Target, the exodeoxyribonuclease 7 small subunit from Rhodocytophaga (possibly one domain of it): MEQPNQPANFSLEHAFKRIKEIQTLLQGGALPFEESLRLFEEGEKLIQQSQQYLSQAELNIQYLTGEKPAENE

Starting design, a 94-residue minibinder: PSPANRILLKKLNSLFTGKEGGEESIESAIKAALISILMRLYRRIKKVPKGKKKEELIKEAEKLYEQIKKGEISFDKALEKLQEIAEKLAEIRQ

Folding the sequences together gives this model.
């Protein structure tokens, strides 16, 4: 699913914990390559979601306080 | 870790931080983003006219800064508090 917006119940803390778990699995295990790639792809998606979530949170705060984002319209 | 896993680890870390680094670099990147948002709020709080509401917001912002820096607050709770401060600031501006 390729949505620009984050789900309303996304948890940054949960995503961070899962990313850390994925790093540990890739570092410590003799995993088959396909399993390692699947973990990497999950981590990549979680990172993208985390970055989008933080960006959206910043934009929301800017609108609440009246600061305009530096976007072209 | 296998050579493939080492490559994948390097790519994963670089996607979040923009640099190769240890595990702490992802945590530090999230903290930096939260602190960046907080500093933007802090600058706006400083523009509020002098008064008790301004002082209360400064106090909340400074407390939150310490909690984020020390890792004494979860990331989701920190974002919740940032939004609360922004909402209070927006109420003052009415």
């Amino acid at each position: 699913m390729e949505q620009p917006n984050q789900p309303a119940n996304f948890s940054l803390e949960h995503a961070f914990k899962r990313i850390k778990e994925i790093q540990t699995l890739l570092q410590g295990g003799a995993l088959p390559f396909e399993e390692s790639l699947r973990l990497f792809e999950e981590g990549e998606k979680l990172i993208q979601q985390s970055q989008q979530y933080l960006s959206q949170a910043e934009l929301n705060i800017q609108y609440l306080t009246g600061e305009k984002p530096a976007e072209n319209e | 870790p296998s050579p493939a896993n080492r490559i994948l680890l390097k790519k994963l870390n670089s996607l979040f931080t923009g640099k190769e680094g240890g595990e702490e670099s992802i945590e530090s990147a999230i903290k930096a983003a939260l602190i960046s948002i907080l500093m933007r709020l802090y600058r706006r709080i400083k523009k509020v006219p002098k008064g008790k509401k301004k002082e209360e917001l400064i106090k909340e912002a400074e407390k939150l800064y310490e909690q984020i820096k020390k890792g004494e607050i979860s990331f989701d709770k920190a974002l919740e508090k940032l939004q609360e401060i922004a909402e209070k600031l927006a109420e003052i501006r009415q």

The site was a largely helical, hydrophobic surface of the target, bordered by glutamates and glutamines. Binder helix 1 lay against target L26, F33, F40 and I47. Binder helix 2 ran from target F16 past L54 and I61 to the acidic E58 and E67. Binder helix 4 met target S11, L12, E13 and F16 at one end and L64 and T65 at the other.

All structures and binding effects here were computed, and none was tested by experiment. Each trial edited the best design so far, called the parent, and was compared with it.

Trial 1 made F16->D/I26->S, and the predicted direction for binding was downward. In the parent, binder F16 on helix 1 rested on target I47, and binder I26 on helix 2 rested on target F16. The variant could not be placed on the target with confidence. Small, polar side chains make poor partners for such greasy residues, and aspartate is costly to bury, which probably explained the loss. The share due to each edit was unknown, and both were dropped.

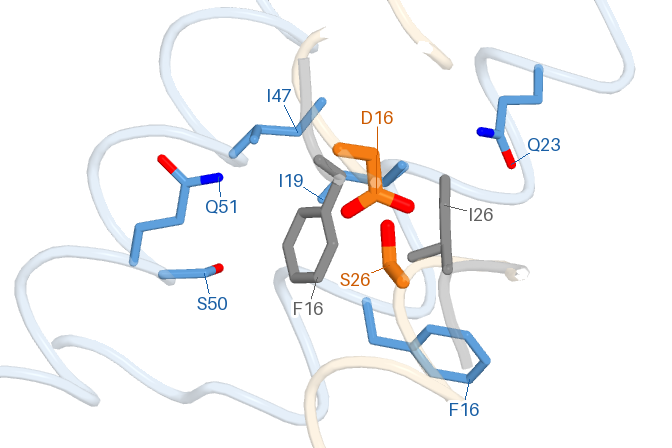
Binder F16->D/I26->S with target F16, I19, Q23, I47, S50 and Q51; close-ups show old side chains in gray, new ones in orange and target residues in blue. Here and below, any dashes link polar atoms that lie close in one sampled model; the description keeps to bonds found in a majority of the models.

Trial 2 made L34->F, and what this did, basically, was reduce predicted binding. The leucine, on helix 2, had only grazed target L54, whereas the phenylalanine packed against both target L12 and L54. However, binder A33 lost its contact with target L54, and binder D76 no longer packed against target S11. The larger ring may have won its own contacts by pushing its neighbors out of place. The parent kept L34.

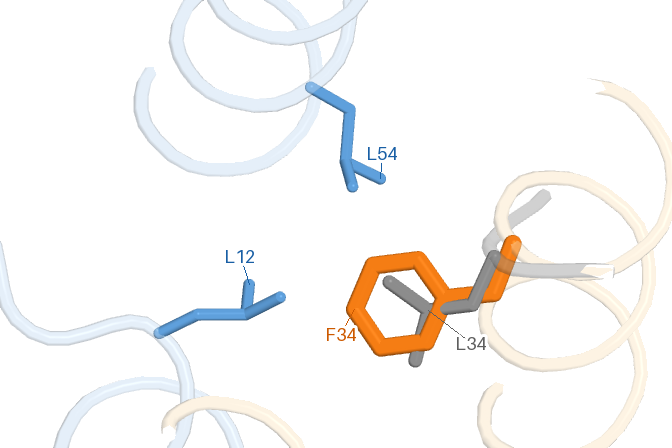
Binder L34->F with target L12 and L54.

In trial 3, when R44->Q was applied, binding was expected to persist about unchanged. The arginine, on helix 2, had lain against target T65 and E67, with a hydrogen bond to the T65 backbone and a salt bridge to E67. The shorter, neutral glutamine merely brushed E67. Those bonds apparently added little, perhaps because water competes well for polar groups at the edge of an interface. With no gain, the edit was not kept.

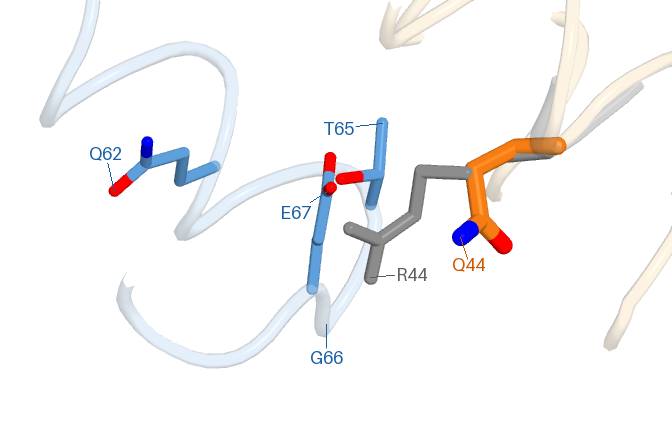
Binder R44->Q with target Q62, T65, G66 and E67.

Trial 4 made F75->L/L89->T, and the modeled consequence was weakened binding. Both positions were on helix 4. Binder F75 had nestled against target L12, E13 and F16, with a backbone hydrogen bond to E13, while binder L89 had leaned on target T65. No reliable complex emerged for the variant. Both edits removed nonpolar surface, and losing the broadly engaged ring was a plausible cause, though this pair could not separate the effects. Neither was retained.

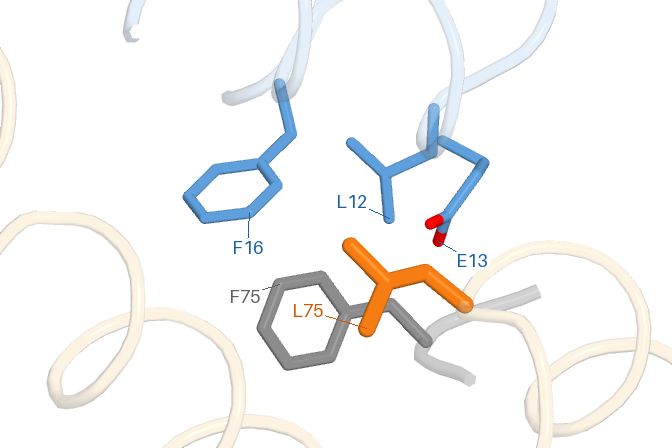
Binder F75->L with target L12, E13 and F16.

For L41->W, in trial 5, the binding prediction pointed downward. The leucine had sat on helix 2 against target I61, and with tryptophan there the binding mode became uncertain. Tryptophan is also hydrophobic, so the likely problem was bulk: its rigid double ring may not have fitted between the helices. The edit was discarded.

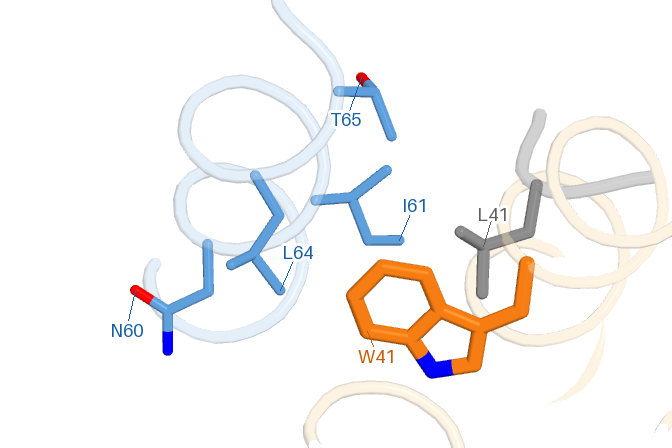
Binder L41->W with target N60, I61, L64 and T65.

Trial 6 made S74->D, which boosted predicted binding. This residue, in the loop just before helix 4, touched target E13 both before and after the edit, and the aspartate brought a like charge close to that glutamate. Elsewhere, binder F16 gained contact with target S50 and binder L79 with target A57, while binder A86 lost target I61. The local contact did not explain the gain, since like charges repel. Aspartate often caps the start of a helix, so it may have steadied helix 4. This design became the parent.

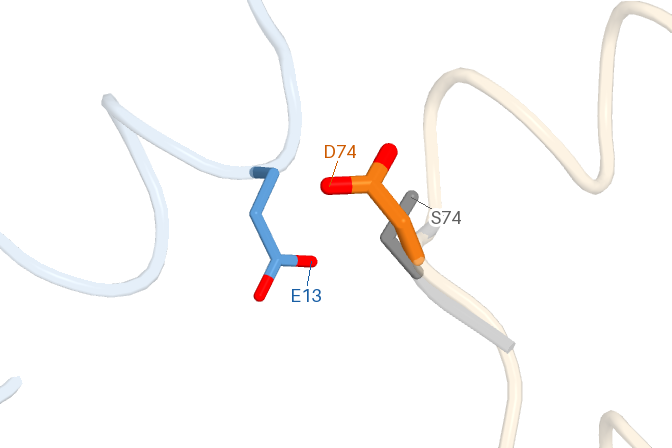
Binder S74->D with target E13.

With A33->S applied in trial 7, the computed hold on the target stayed about the same. Alanine and serine both packed against target L54 from helix 2, and binder A86 regained its contact with target I61. Serine is close to alanine in size, and the spot seemed to accept a hydroxyl without benefiting from it. The parent kept A33.

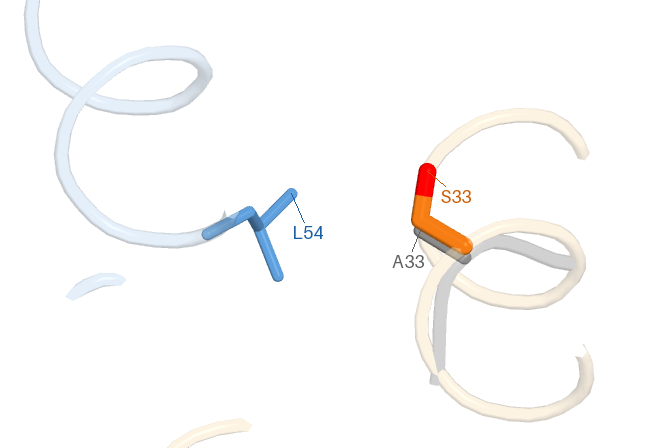
Binder A33->S with target L54.

In trial 8, the predicted consequence of F75->V was greatly weakened binding. The parent's ring had spanned target L12, E13 and F16, and the valine variant found no dependable position on the target. As a lone edit, this showed that position 75 mattered in its own right. Valine is nonpolar but short, and its branching near the backbone suits helices poorly, so it probably could not fill the space the ring left. It was not adopted.

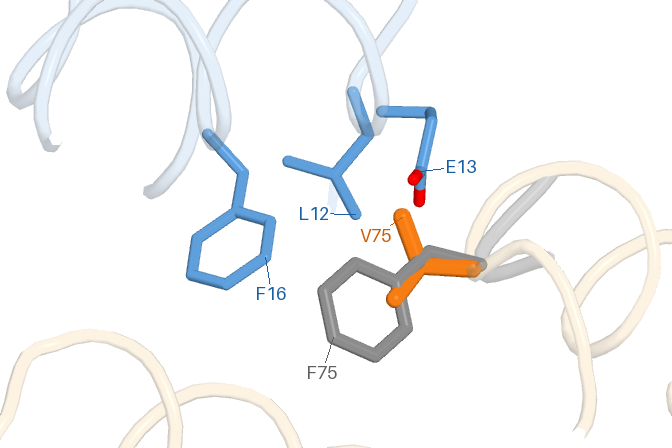
Binder F75->V with target L12, E13 and F16.

Trial 9 made L41->V, and predicted binding moved in neither direction to speak of. Where the leucine had packed against target I61, the valine made only glancing contact with target I61 and T65. Taken with the tryptophan result, this suggested that position 41 tolerated a smaller side chain more easily than a much larger one. The parent was unchanged.

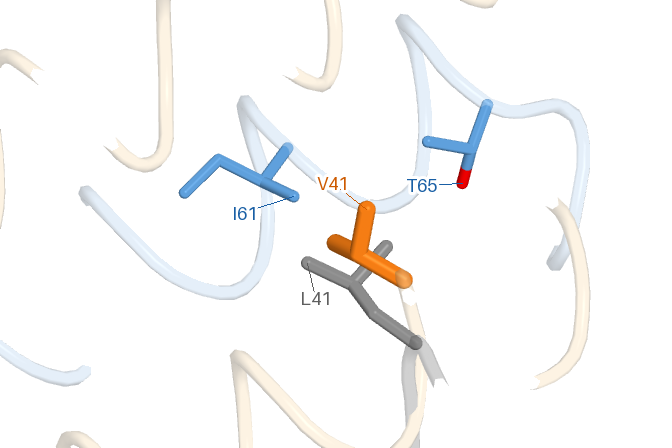
Binder L41->V with target I61 and T65.

What L34->N/F75->M did in trial 10 was cut modeled binding sharply. Binder L34 had skimmed target L54, and binder F75 had covered target L12, E13 and F16. The variant gave no trustworthy bound structure. Methionine is long and nonpolar but lacks a flat, rigid face, and asparagine put a polar amide in place of a hydrocarbon. Either or both could have been responsible, and neither was carried forward.

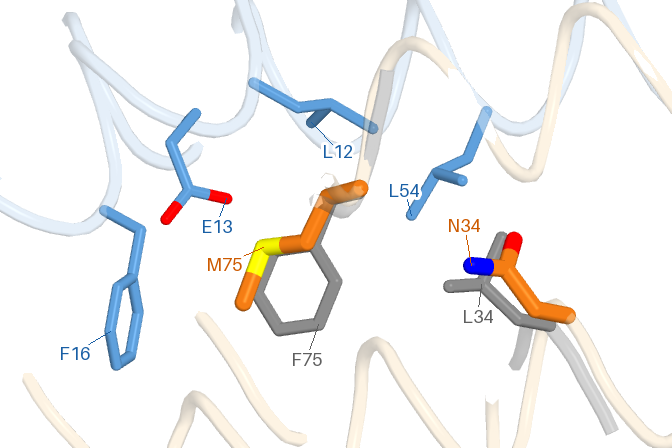
Binder L34->N/F75->M with target L12, E13, F16 and L54.

When F75->T was applied in trial 11, binding was expected to weaken greatly. The ring's packing against target L12, E13 and F16 again gave way to a complex that could not be modeled with confidence. Threonine is shaped like valine but is more polar. Their similar outcomes suggested that the missing ring mattered more than the polarity of its replacement, which also fitted the leucine and methionine variants. F75 stayed.

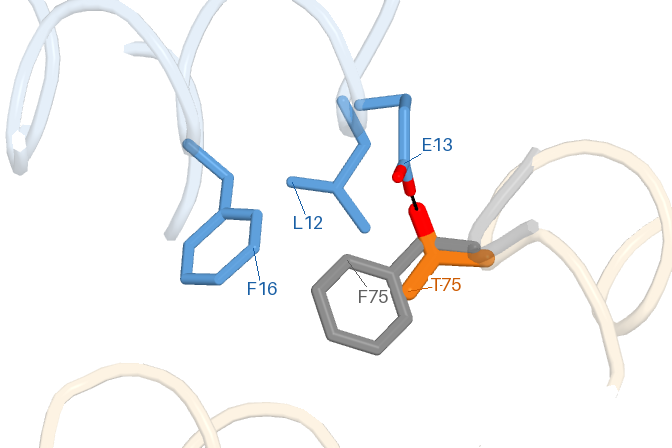
Binder F75->T with target L12, E13 and F16.

Trial 12 made L12->M, with roughly preserved binding as the computed consequence. From helix 1, binder L12 had packed against target F40, G43 and I47. Methionine kept these contacts and also reached target I22 and Q23, while binder L79 lost touch with target A57. The groove seemed to accept either nonpolar chain, and the added reach may have been offset by the lost contact or the cost of ordering a flexible side chain. The edit was not kept.

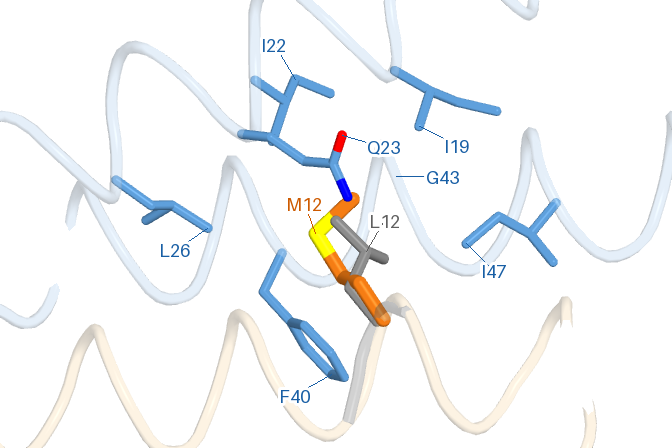
Binder L12->M with target I19, I22, Q23, L26, F40, G43 and I47.

Trial 13 made L8->A/L15->V, and the trend in predicted binding was downward. On helix 1, binder L8 had packed against target S36 and F40, and binder L15 against target E44 and I47, with a backbone hydrogen bond to target Q51. Neither replacement kept a consistent contact. Binder A4 also lost target F33, and binder N5 lost its hydrogen bond to target S36. Shortening both leucines probably loosened the helix along its length, though the cost could not be assigned to either edit. Both leucines were retained.

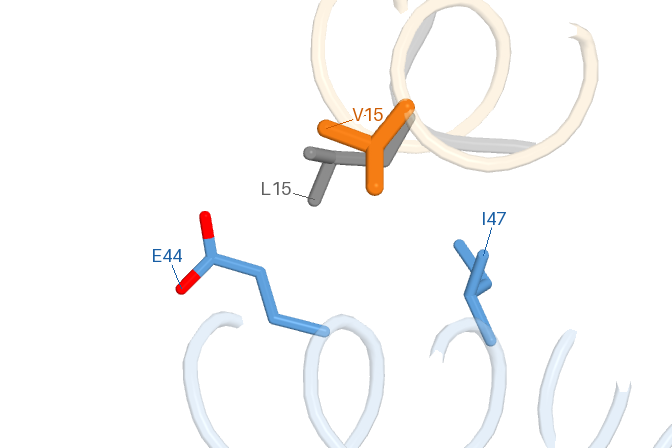
Binder L15->V with target E44 and I47.

Trial 14 made S36->R, which raised predicted binding. Binder S36, on helix 2, had made no lasting contact with the target. The arginine formed a salt bridge with target E58, which already paired with binder R40 one helical turn away. A long, positive side chain likely helped because it reached an acidic residue from an otherwise idle position, with no contact given up. This design became the parent.

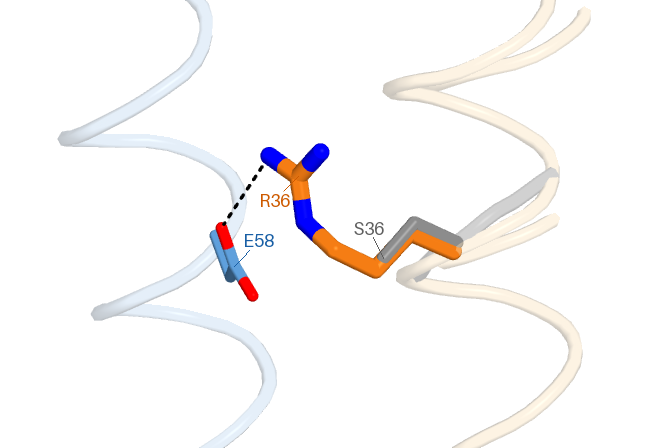
Binder S36->R with target E58.

In trial 15, with L34->N applied alone, binding was expected to weaken. Like the leucine, the asparagine only just reached target L54, and binder N13 gained a hydrogen bond to target Q23. These contacts did not account for the decline. Since phenylalanine had also fared worse, leucine may have supplied the size and nonpolar character needed to support the packing around helix 2. The edit was dropped.

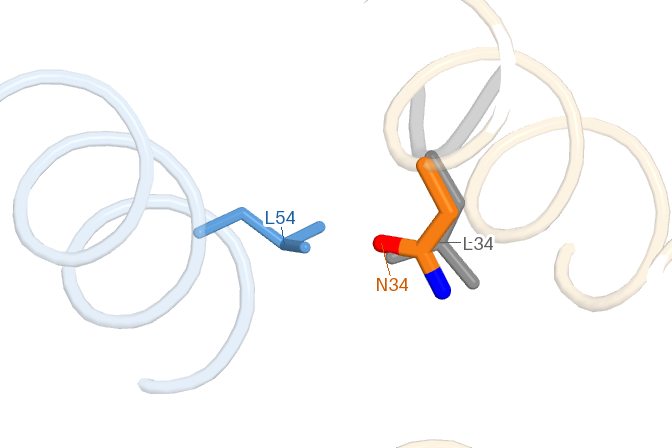
Binder L34->N with target L54.

Trial 16 made A29->G/R93->L, and the predicted consequence was strengthened binding. Position 29, on helix 2, had no steady hold on the target as either alanine or glycine. At the end of helix 4, binder R93 had hydrogen-bonded to the backbone of target T65, which the leucine only brushed. Elsewhere, binder N13 and the backbone of binder E23 gained hydrogen bonds to target Q23, and binder F16 traded contact with target S50 for target L54. The binder may have settled a little differently, but the contacts at the edited positions did not explain the gain, and neither edit could be credited alone. Both were kept.

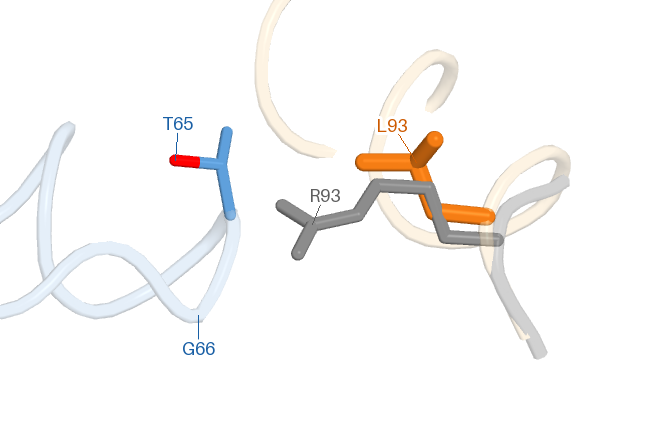
Binder R93->L with target T65 and G66.

The best design overall came from trial 16 and carried A29->G/S36->R/S74->D/R93->L. It had a confidently modeled interface and was predicted to bind far better than the starting design.

Final design: PSPANRILLKKLNSLFTGKEGGEESIESGIKAALIRILMRLYRRIKKVPKGKKKEELIKEAEKLYEQIKKGEIDFDKALEKLQEIAEKLAEILQ

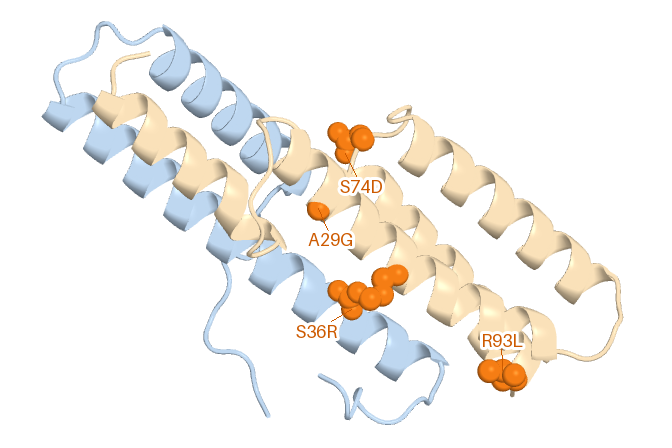
The whole final complex, with the target in pale blue, the binder in pale orange and the side chains that differ from the start as orange spheres.

For this target, the predictions favored hydrophobic packing of well-matched size. The clearest preference was for phenylalanine at binder 75, against target L12, E13 and F16, where every variant lacking the ring fared worse. They also favored keeping the binder pairs L8/L15 and F16/I26, which covered the surface around target F40 and I47, although each pair was only edited together. Medium-sized nonpolar residues suited the other packing positions tried: leucine or methionine at binder 12, leucine at 34, and leucine or valine at 41.

Among charged residues, the predictions favored arginine at binder 36, facing target E58, and aspartate at binder 74, despite nearby target E13. Glycine at binder 29 and leucine at 93 were favored as a pair. Binder 33 tolerated serine, and binder 44 tolerated glutamine. The changes to avoid, by these predictions, were bulky rings at binder 34 or 41, asparagine at 34, and smaller or polar replacements for F75 or for the paired hydrophobic residues.